# Fitting an antibody Fv to a VbhA antitoxin domain

This site asks a binder to cover exposed leucine and methionine side chains while satisfying the arginines, carboxylates and glutamine around them. It spans a helix and a neighbouring strand of an antitoxin VbhA domain-containing protein from Mycobacteriales.

Target sequence: MPGFVVEFNRRTRERRVREFDDPGDAMRMRLQLESERVDGDIEIAALTSKSLETLQRTHSRYFTGKELTAI

Starting Fv: VH: QVQLVQSGAEVKKPGASVKVSCKASGYNIAYYETNWMRQAPGQGLEWMGWIFAKLGLTKYADKFQGRVTFTLDTSISTAYMELSRLRSDDTAVYYCARYTMWTRYFVYWGQGTLVTVSS VL: DVVMTQSPLSLPVTLGQPASISCRSSQSLLHKDGYTYLHWYLQKPGQSPQLLIYKVSNRASGVPDRFSGSGSGTDFTLKISRVEAEDVGVYYCMQASVSPITFGQGTKLEIK

Folding the sequences together gives this model.
């Protein structure tokens, strides 16, 4: 079951999502991002889900704004 | 400024062990995979595995399973690689590098540590 | 494990001429997230490897625009439009799409 990392801006509702084959990789990435985070409006979550489509249904609040395309 | 500084060159006899240190500055080493690679003289890079201290996790390449141990002391920001039962084909330069999960590459490398195993 | 095969292994080049290095993987490097985690490193003599190109075609910070990368699936190419003396070293491709990470065997670029 894949893992996902969601970076979500509480103020703008913008998000970035990255998928990992191994949920353990998603957890380690979440910890890295939290260690570097300086903006208190950024929420970082590591989640497991069958697919991005399922994640969009179960965690819809992360998907109310737009996906950021920055690298 | 992110920097990785490794311990100095070592000369060992077959059957001994070696412990290479990798001191990180400019970031919290516990929150990153510290990966280890080696390079035998005139040969390519070979991945050995990683440690992620925040979760107490390690991964070892199959070739090194049972001979290599990664440890990390967060209080002095230093990762260690110990390779036991050394043989002449373990002669190599050993590198530590910081892995970034988002981009899945290595930008920051230690300077390398030459380990020579000779009778 | 994914096998990464580079060609050529030795590449003598005249200063100012183009160079091309091939990297082939034993399986597709297209990840289901839509990215291809194929990277190129240069190891100059006596130095640690340095990142040159990431995700097929993106130049790392400070890398001159004479370096370019291309490819998809299983076939990838690094090009140098005009070789300079500072480009001497061993070039490695690396994949991080499939665990574990694997490197190509290296291409030694020399000025002839």
């Amino acid at each position: 079951m894949p893992g996902f990392v969601v970076e979500f801006n509480r103020r703008t509702r913008e998000r970035r999502v990255r998928e990992f084959d191994d949920p353990g990789d998603a957890m380690r990435m979440r910890l890295q991002l939290e260690s570097e985070r300086v903006d208190g409006d950024i929420e970082i979550a590591a989640l497991t889900s069958k697919s991005l489509e399922t994640l969009q249904r179960t965690h819809s609040r992360y998907f109310t704004g737009k996906e950021l395309t920055a690298i | 400024q992110v920097q990785l500084v490794q311990s100095g060159a070592e000369v060992k006899k077959p059957g001994a062990s070696v412990k290479v240190s990798c001191k990180a500055s400019g970031y919290n080493i516990a929150y990153y995979e510290t990966n280890w690679m080696r390079q035998a003289p005139g040969q390519g890079l070979e991945w050995m595995g990683w440690i992620f201290a925040k979760l107490g996790l390690t991964k070892y390449a199959d070739k090194f399973q049972g001979r290599v141990t990664f440890t990390l002391d967060t209080s002095i920001s230093t990762a260690y690689m110990e390779l036991s039962r050394l043989r002449s084909d373990d002669t190599a330069v050993y590198y530590c590098a910081r892995y970034t999960m988002w981009t899945r590459y290595f930008v920051y490398w230690g300077q390398g540590t030459l380990v020579t195993v000779s009778s | 494990d994914v096998v990464m095969t580079q060609s050529p292994l030795s590449l003598p080049v005249t200063l100012g001429q183009p160079a091309s290095i091939s990297c082939r993987s034993s399986q597709s490097l297209l990840h289901k997230d839509g990215y291809t985690y194929l990277h190129w490193y240069l190891q100059k003599p006596g130095q640690s490897p340095q990142l040159l190109i990431y995700k097929v075609s993106n130049r790392a910070s400070g890398v001159p625009d004479r370096f370019s990368g291309s490819g998809s699936g299983t076939d990838f190419t690094l090009k140098i439009s005009r070789v300079e003396a500072e480009d001497v070293g061993v070039y490695y491709c690396m994949q991080a799409s499939v665990s574990p990470i694997t490197f190509g065997q290296g291409t030694k670029l020399e000025i002839k």

All structures and outcomes here are model predictions, untested by experiment. Binder residues carry a VH or VL label, and unlabelled residues belong to the target. Numbering runs sequentially along each chain and follows no antibody scheme. Each design is compared with the template, the best design so far.

## 1. VH 102 and VL 32

With arginine in place of VH Trp102 and serine in place of VL Lys32, the Fv is more likely to bind, by the model. In CDR-H3, arginine keeps the backbone hydrogen bond to Arg18 and the contacts with Met29 and Leu33, but sheds the indole's packing against Val5, Arg16 and Arg18. In CDR-L1, serine trades salt bridges to Glu19 and Asp21 for a hydrogen bond to Asp21. Either swap could be responsible, and both enter the template.

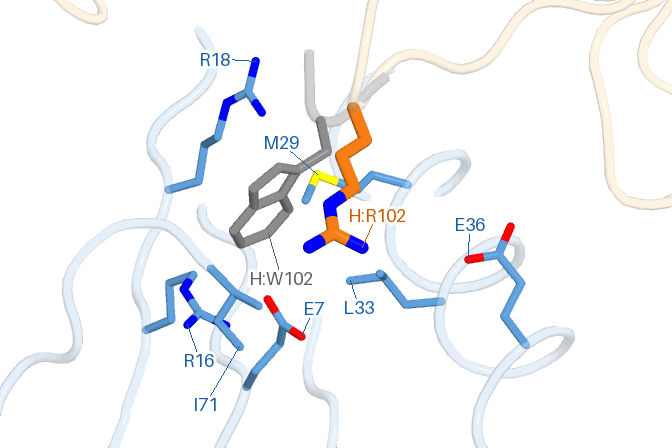
Arginine (orange) in place of VH Trp102 (gray), with target residues including Arg16, Arg18, Met29 and Leu33 in blue. In every panel, a dashed line is a polar contact in that particular model; the description keeps to bonds found in a majority of the models.

## 2. VH 101 and VL 33

Serine in place of VH Met101 and glutamine in place of VL Asp33 make predicted binding far less likely. In the template, the methionine lies against Phe20 and Asp25, and the aspartate pairs with Arg18. The variant cannot be placed reliably, so lost nonpolar bulk and lost charge are only plausible causes.

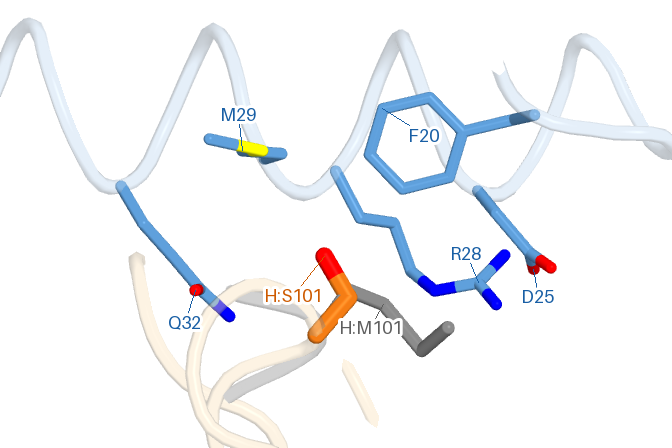
Serine in place of VH Met101, laid onto the template's pose near Phe20, Asp25 and Met29.

## 3. VH 32 and VH 33

The model rates leucine in place of VH Tyr32, with glutamine in place of VH Glu33, less likely to bind. These CDR-H1 swaps remove a ring that touches Gln32, a hydrogen bond to Glu36 and the charge that pairs with Arg28. No dependable pose shows what replaces them.

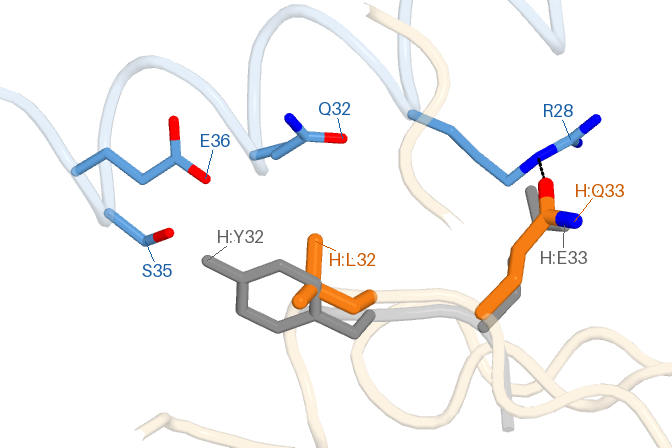
Leucine in place of VH Tyr32 and glutamine in place of VH Glu33, with Arg28, Gln32 and Glu36.

## 4. VH 102 and VH 104

Tryptophan in place of VH Arg102 and serine in place of VH Arg104 leave the design far less likely to bind, by the model. VH Arg102 contacts Arg18, Met29 and Leu33. VH Arg104 sits near the like charge of Arg18, so removing it might ease repulsion, yet the pair shows no net benefit. The new geometry is too uncertain to explain why.

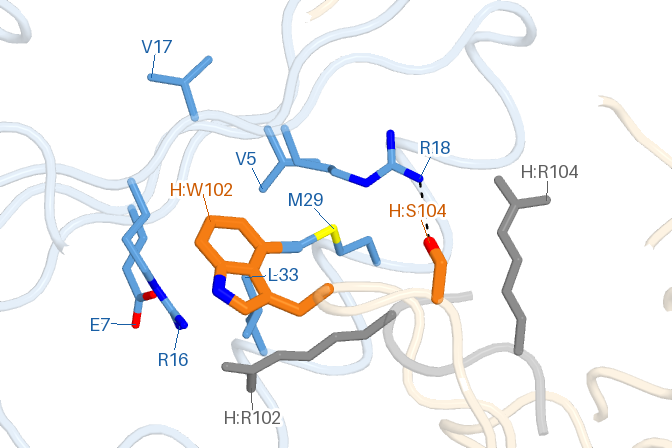
Tryptophan in place of VH Arg102 and serine in place of VH Arg104, with Arg16, Arg18 and Met29.

## 5. VH 52 and VH 55

With valine in place of VH Phe52 and isoleucine in place of VH Leu55, binding is predicted to be less likely. Both original CDR-H2 residues cover Leu31, and the ring also meets Arg28. Beta-branched side chains may cover this patch less well, though there is no trustworthy pose to check.

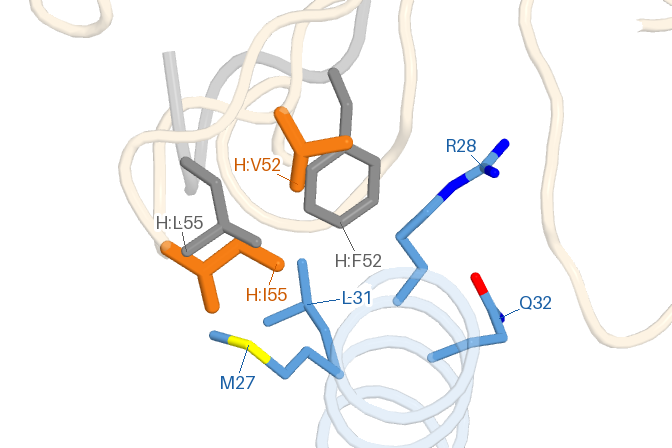
Valine in place of VH Phe52 and isoleucine in place of VH Leu55, with Met27, Arg28 and Leu31.

## 6. VH 33 and VH 102

Aspartate in place of VH Glu33, with phenylalanine in place of VH Arg102, lowers the modelled likelihood of binding. The shorter acid may struggle to reach Arg28, and a rigid ring may fit poorly where arginine lies along Met29 and Leu33. Both ideas are inferences, since the variant's placement is unresolved.

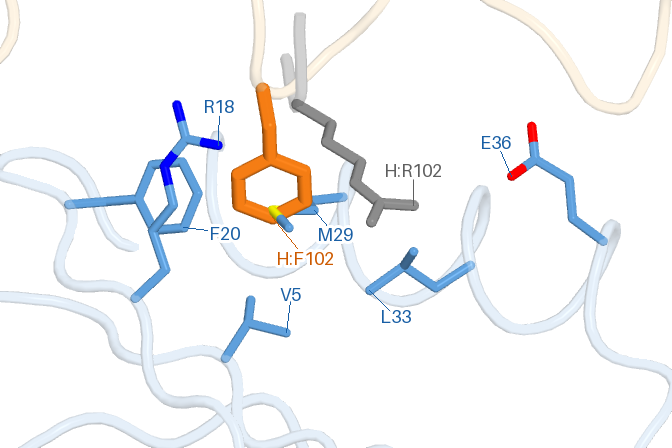
Phenylalanine in place of VH Arg102, laid onto the template's pose near Arg18, Met29 and Leu33.

## 7. VH 32 and VH 100

Phenylalanine in place of VH Tyr32 and asparagine in place of VH Thr100 make predicted binding more likely. Phenylalanine gives up the hydrogen bond to Glu36 but rests against both Glu36 and Gln32. Asparagine hydrogen-bonds to Gln32, which threonine only touches, and the VH Met101 backbone gains a bond to the same residue. Better pairing of this amide may outweigh the losses, which include the bond from VL Ser32 to Asp21. Both swaps carry forward.

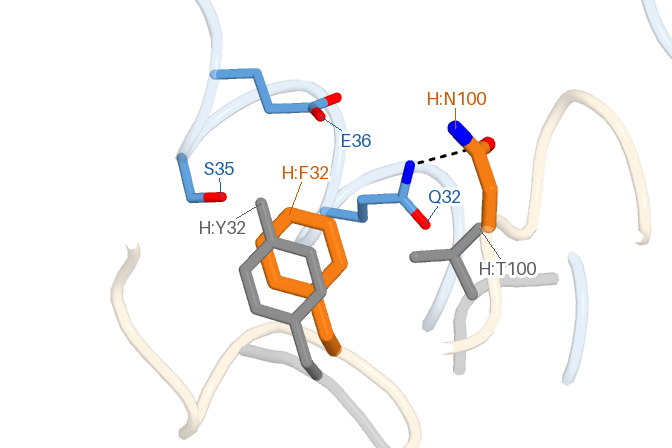
Phenylalanine in place of VH Tyr32 and asparagine in place of VH Thr100, with Gln32, Ser35 and Glu36.

## 8. VH 32 and VH 102

The model rates histidine in place of VH Phe32, with alanine in place of VH Arg102, more likely to bind. Histidine keeps a ring against Gln32 and restores a hydrogen bond to Glu36. Alanine retains only the Met29 contact, losing a salt bridge to Glu7 and the backbone bond to Arg18, but it also removes a positive charge near Arg16. The added bond or the reduced repulsion could explain the gain. Both swaps join the template.

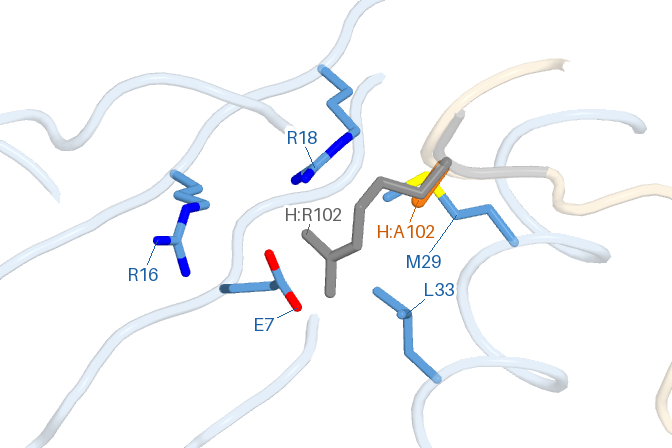
Alanine in place of VH Arg102, with Glu7, Arg16, Arg18 and Met29.

## 9. VH 102 and VL 33

With phenylalanine in place of VH Ala102 and arginine in place of VL Asp33, the design is far less likely to bind, by the model. The ring adds contacts with Arg16, Arg18 and Ile71, and the arginine forms a salt bridge with Glu19. Meanwhile, hydrogen bonds from VL Ser32 to Glu19 and from VL Lys55 to the Ala70 backbone disappear. The extra bulk may displace better interactions.

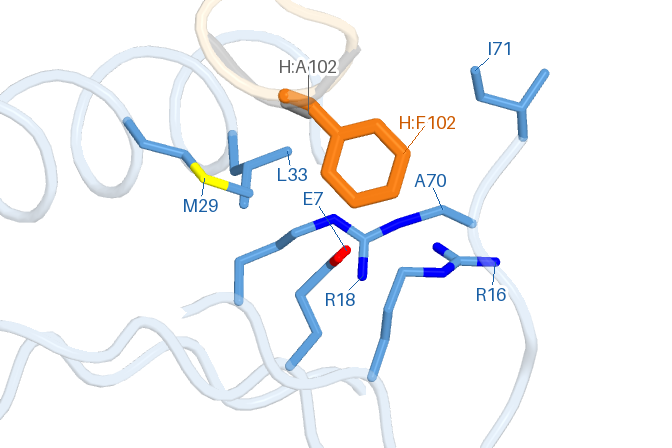
Phenylalanine in place of VH Ala102, with Arg16, Arg18, Met29 and Ile71.

## 10. VH 31 and VH 104

Arginine in place of VH Tyr31 and leucine in place of VH Arg104 make binding less likely in the model. The new arginine preserves contact with Leu31 and Ser35, bonds to the Leu31 backbone and pairs with Glu34. Leucine cannot keep the hydrogen bond to the Glu19 backbone and only grazes Phe20, while VL His31 and VL Ser32 also release Glu19. Losses along the strand may outweigh gains on the helix.

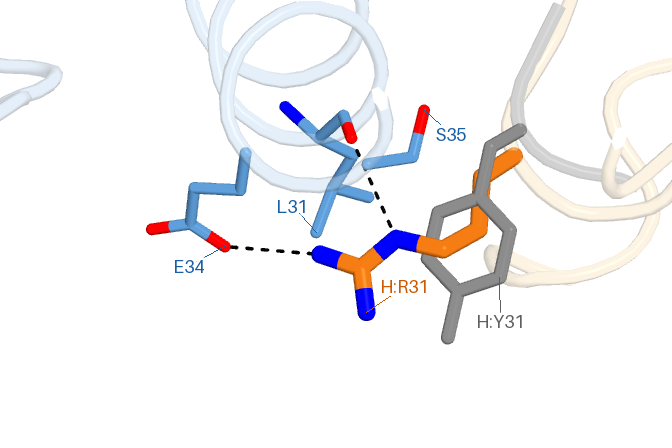
Arginine in place of VH Tyr31, with Leu31, Glu34 and Ser35.

## 11. VH 101 and VH 103

Given tyrosine in place of VH Met101 and glutamate in place of VH Thr103, the model finds binding far less likely. Tyrosine hydrogen-bonds to Arg28 but abandons Gln32, and glutamate loses threonine's packing against Ile71. The VH Glu33 salt bridge to Arg28 and the VH Asn100 bond to Gln32 also break, suggesting that the loops seat differently on the helix.

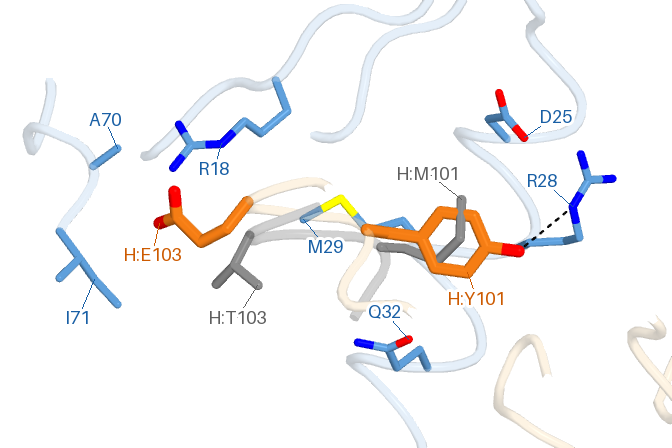
Tyrosine in place of VH Met101 and glutamate in place of VH Thr103, with Arg28, Gln32 and Ile71.

## 12. VH 32 and VL 32

Phenylalanine in place of VH His32 and lysine in place of VL Ser32 leave the predicted likelihood of binding about level. Phenylalanine exchanges the Glu36 hydrogen bond for packing, while lysine replaces a hydrogen bond to Glu19 with salt bridges to Glu19 and Asp21. The effects may cancel, or both may be small. The template stays as it is.

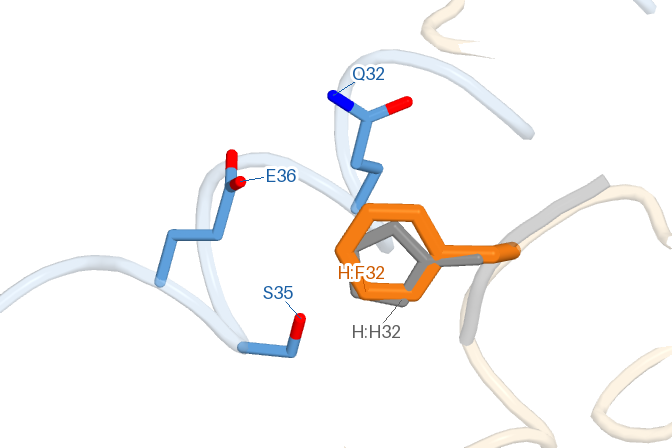
Phenylalanine in place of VH His32, with Gln32, Ser35 and Glu36.

## 13. VH 50 and VL 32

A design with tyrosine in place of both VH Trp50 and VL Ser32 is far less likely to bind, by the model. VH Tyr50 still lies against Arg28 and adds a hydrogen bond to it. VL Tyr32 covers Glu19 and Asp21 without serine's hydrogen bond, and VL Lys55 loses its bond to Ala70. Covering carboxylates without pairing them may be costly, but the contacts do not clearly explain so large a drop.

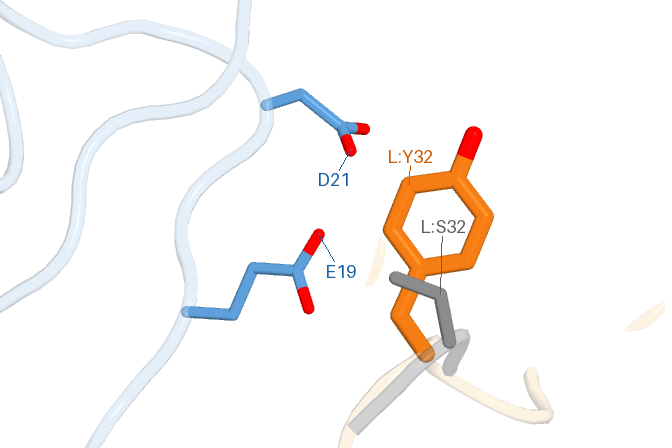
Tyrosine in place of VL Ser32, with Glu19 and Asp21.

## 14. VH 52 and VH 99

Threonine in place of VH Phe52, with leucine in place of VH Tyr99, makes modelled binding far less likely. The phenylalanine covers Arg28 and Leu31, whereas the tyrosine only brushes Gln32 and might instead support CDR-H3. The variant has no reliable pose, and either missing ring could matter.

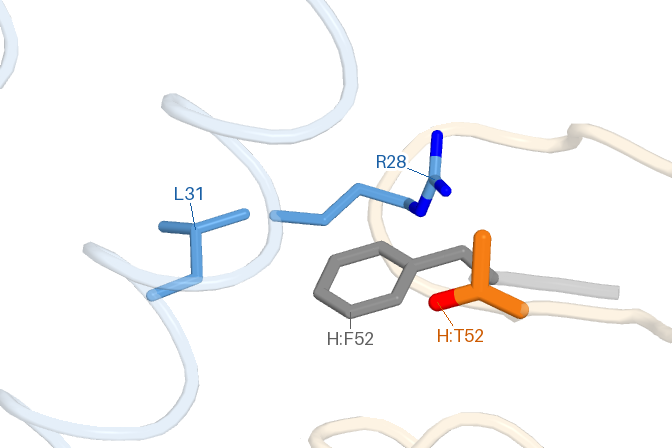
Threonine in place of VH Phe52, with Arg28 and Leu31.

## 15. VH 101 and VH 103

With leucine in place of VH Met101 and asparagine in place of VH Thr103, the predicted chance of binding falls sharply. Leucine reaches Arg28 and Met29 but misses Asp25 and Gln32, and asparagine scarcely meets Ile71. Hydrogen bonds from VH Asn100 to Gln32 and from VL Tyr35 to Ala70 also go. Methionine's flexible, unbranched chain may be what lets it span this stretch of helix.

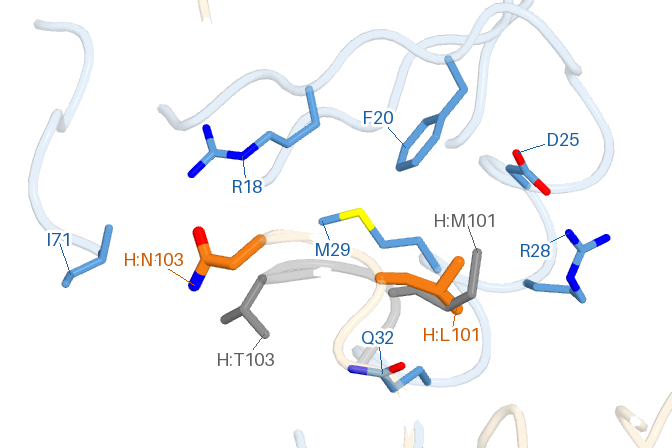
Leucine in place of VH Met101 and asparagine in place of VH Thr103, with Asp25, Met29, Gln32 and Ile71.

## 16. VH 55 and VL 32

Threonine in place of VH Leu55 and glycine in place of VL Ser32 give a design less likely to bind, by the model. Threonine largely withdraws from the nonpolar Met27 and Leu31, and glycine has no hydroxyl to offer Glu19. Either loss could account for the decline.

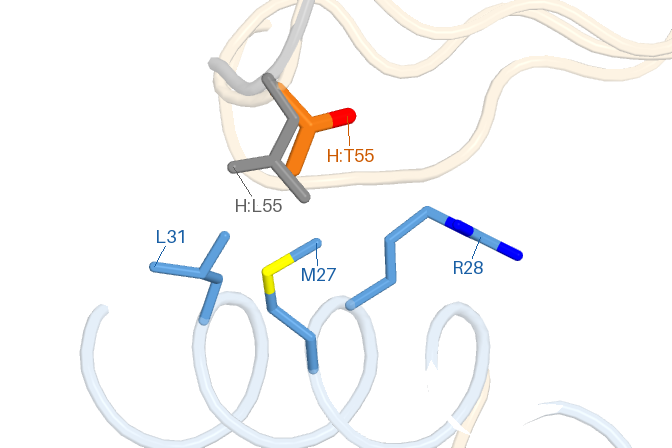
Threonine in place of VH Leu55, with Met27, Arg28 and Leu31.

## The resulting Fv

Design 8 ranks highest, differing from the start at VH His32, VH Asn100, VH Ala102 and VL Ser32. By the model it is far more likely to bind than the starting Fv, although its interface is predicted with only moderate confidence.

Final Fv: VH: QVQLVQSGAEVKKPGASVKVSCKASGYNIAYHETNWMRQAPGQGLEWMGWIFAKLGLTKYADKFQGRVTFTLDTSISTAYMELSRLRSDDTAVYYCARYNMATRYFVYWGQGTLVTVSS VL: DVVMTQSPLSLPVTLGQPASISCRSSQSLLHSDGYTYLHWYLQKPGQSPQLLIYKVSNRASGVPDRFSGSGSGTDFTLKISRVEAEDVGVYYCMQASVSPITFGQGTKLEIK

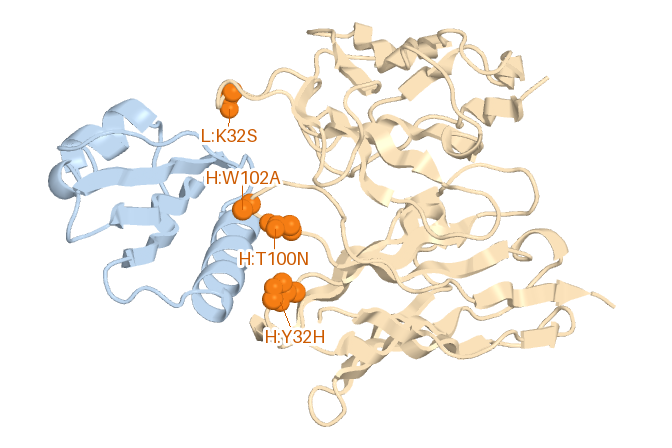
The whole final complex, with the target in pale blue, the Fv in pale orange and side chains that differ from the start as orange spheres.

## What the predictions favor

Every design changes two residues, so preferences at single positions remain inferences. At the helix, the predictions favor flexible methionine at VH 101 and hydrogen-bonding asparagine at VH 100, both engaging Gln32, with a small residue at VH 102 against Met29. They favor a ring at VH 32 beside Gln32 and Glu36, either histidine or phenylalanine, and glutamate at VH 33 to pair with Arg28. Large nonpolar side chains at VH 50, 52 and 55 together cover Met27, Arg28 and Leu31.

Along the strand and the target's tail, the favored residues are polar. VH Arg104 and VL Ser32 hydrogen-bond to Glu19, VL Tyr35 and VL Lys55 bond to the Ala70 backbone, and VH Thr103 rests against Ile71.

The predictions disfavor designs that put an aromatic at VH 102, replace VH Met101 or VL Asp33, or shrink the CDR-H2 hydrophobes. Added salt bridges and bulk do not appear to pay when the existing hydrogen bonds to Glu19 or Gln32 are lost.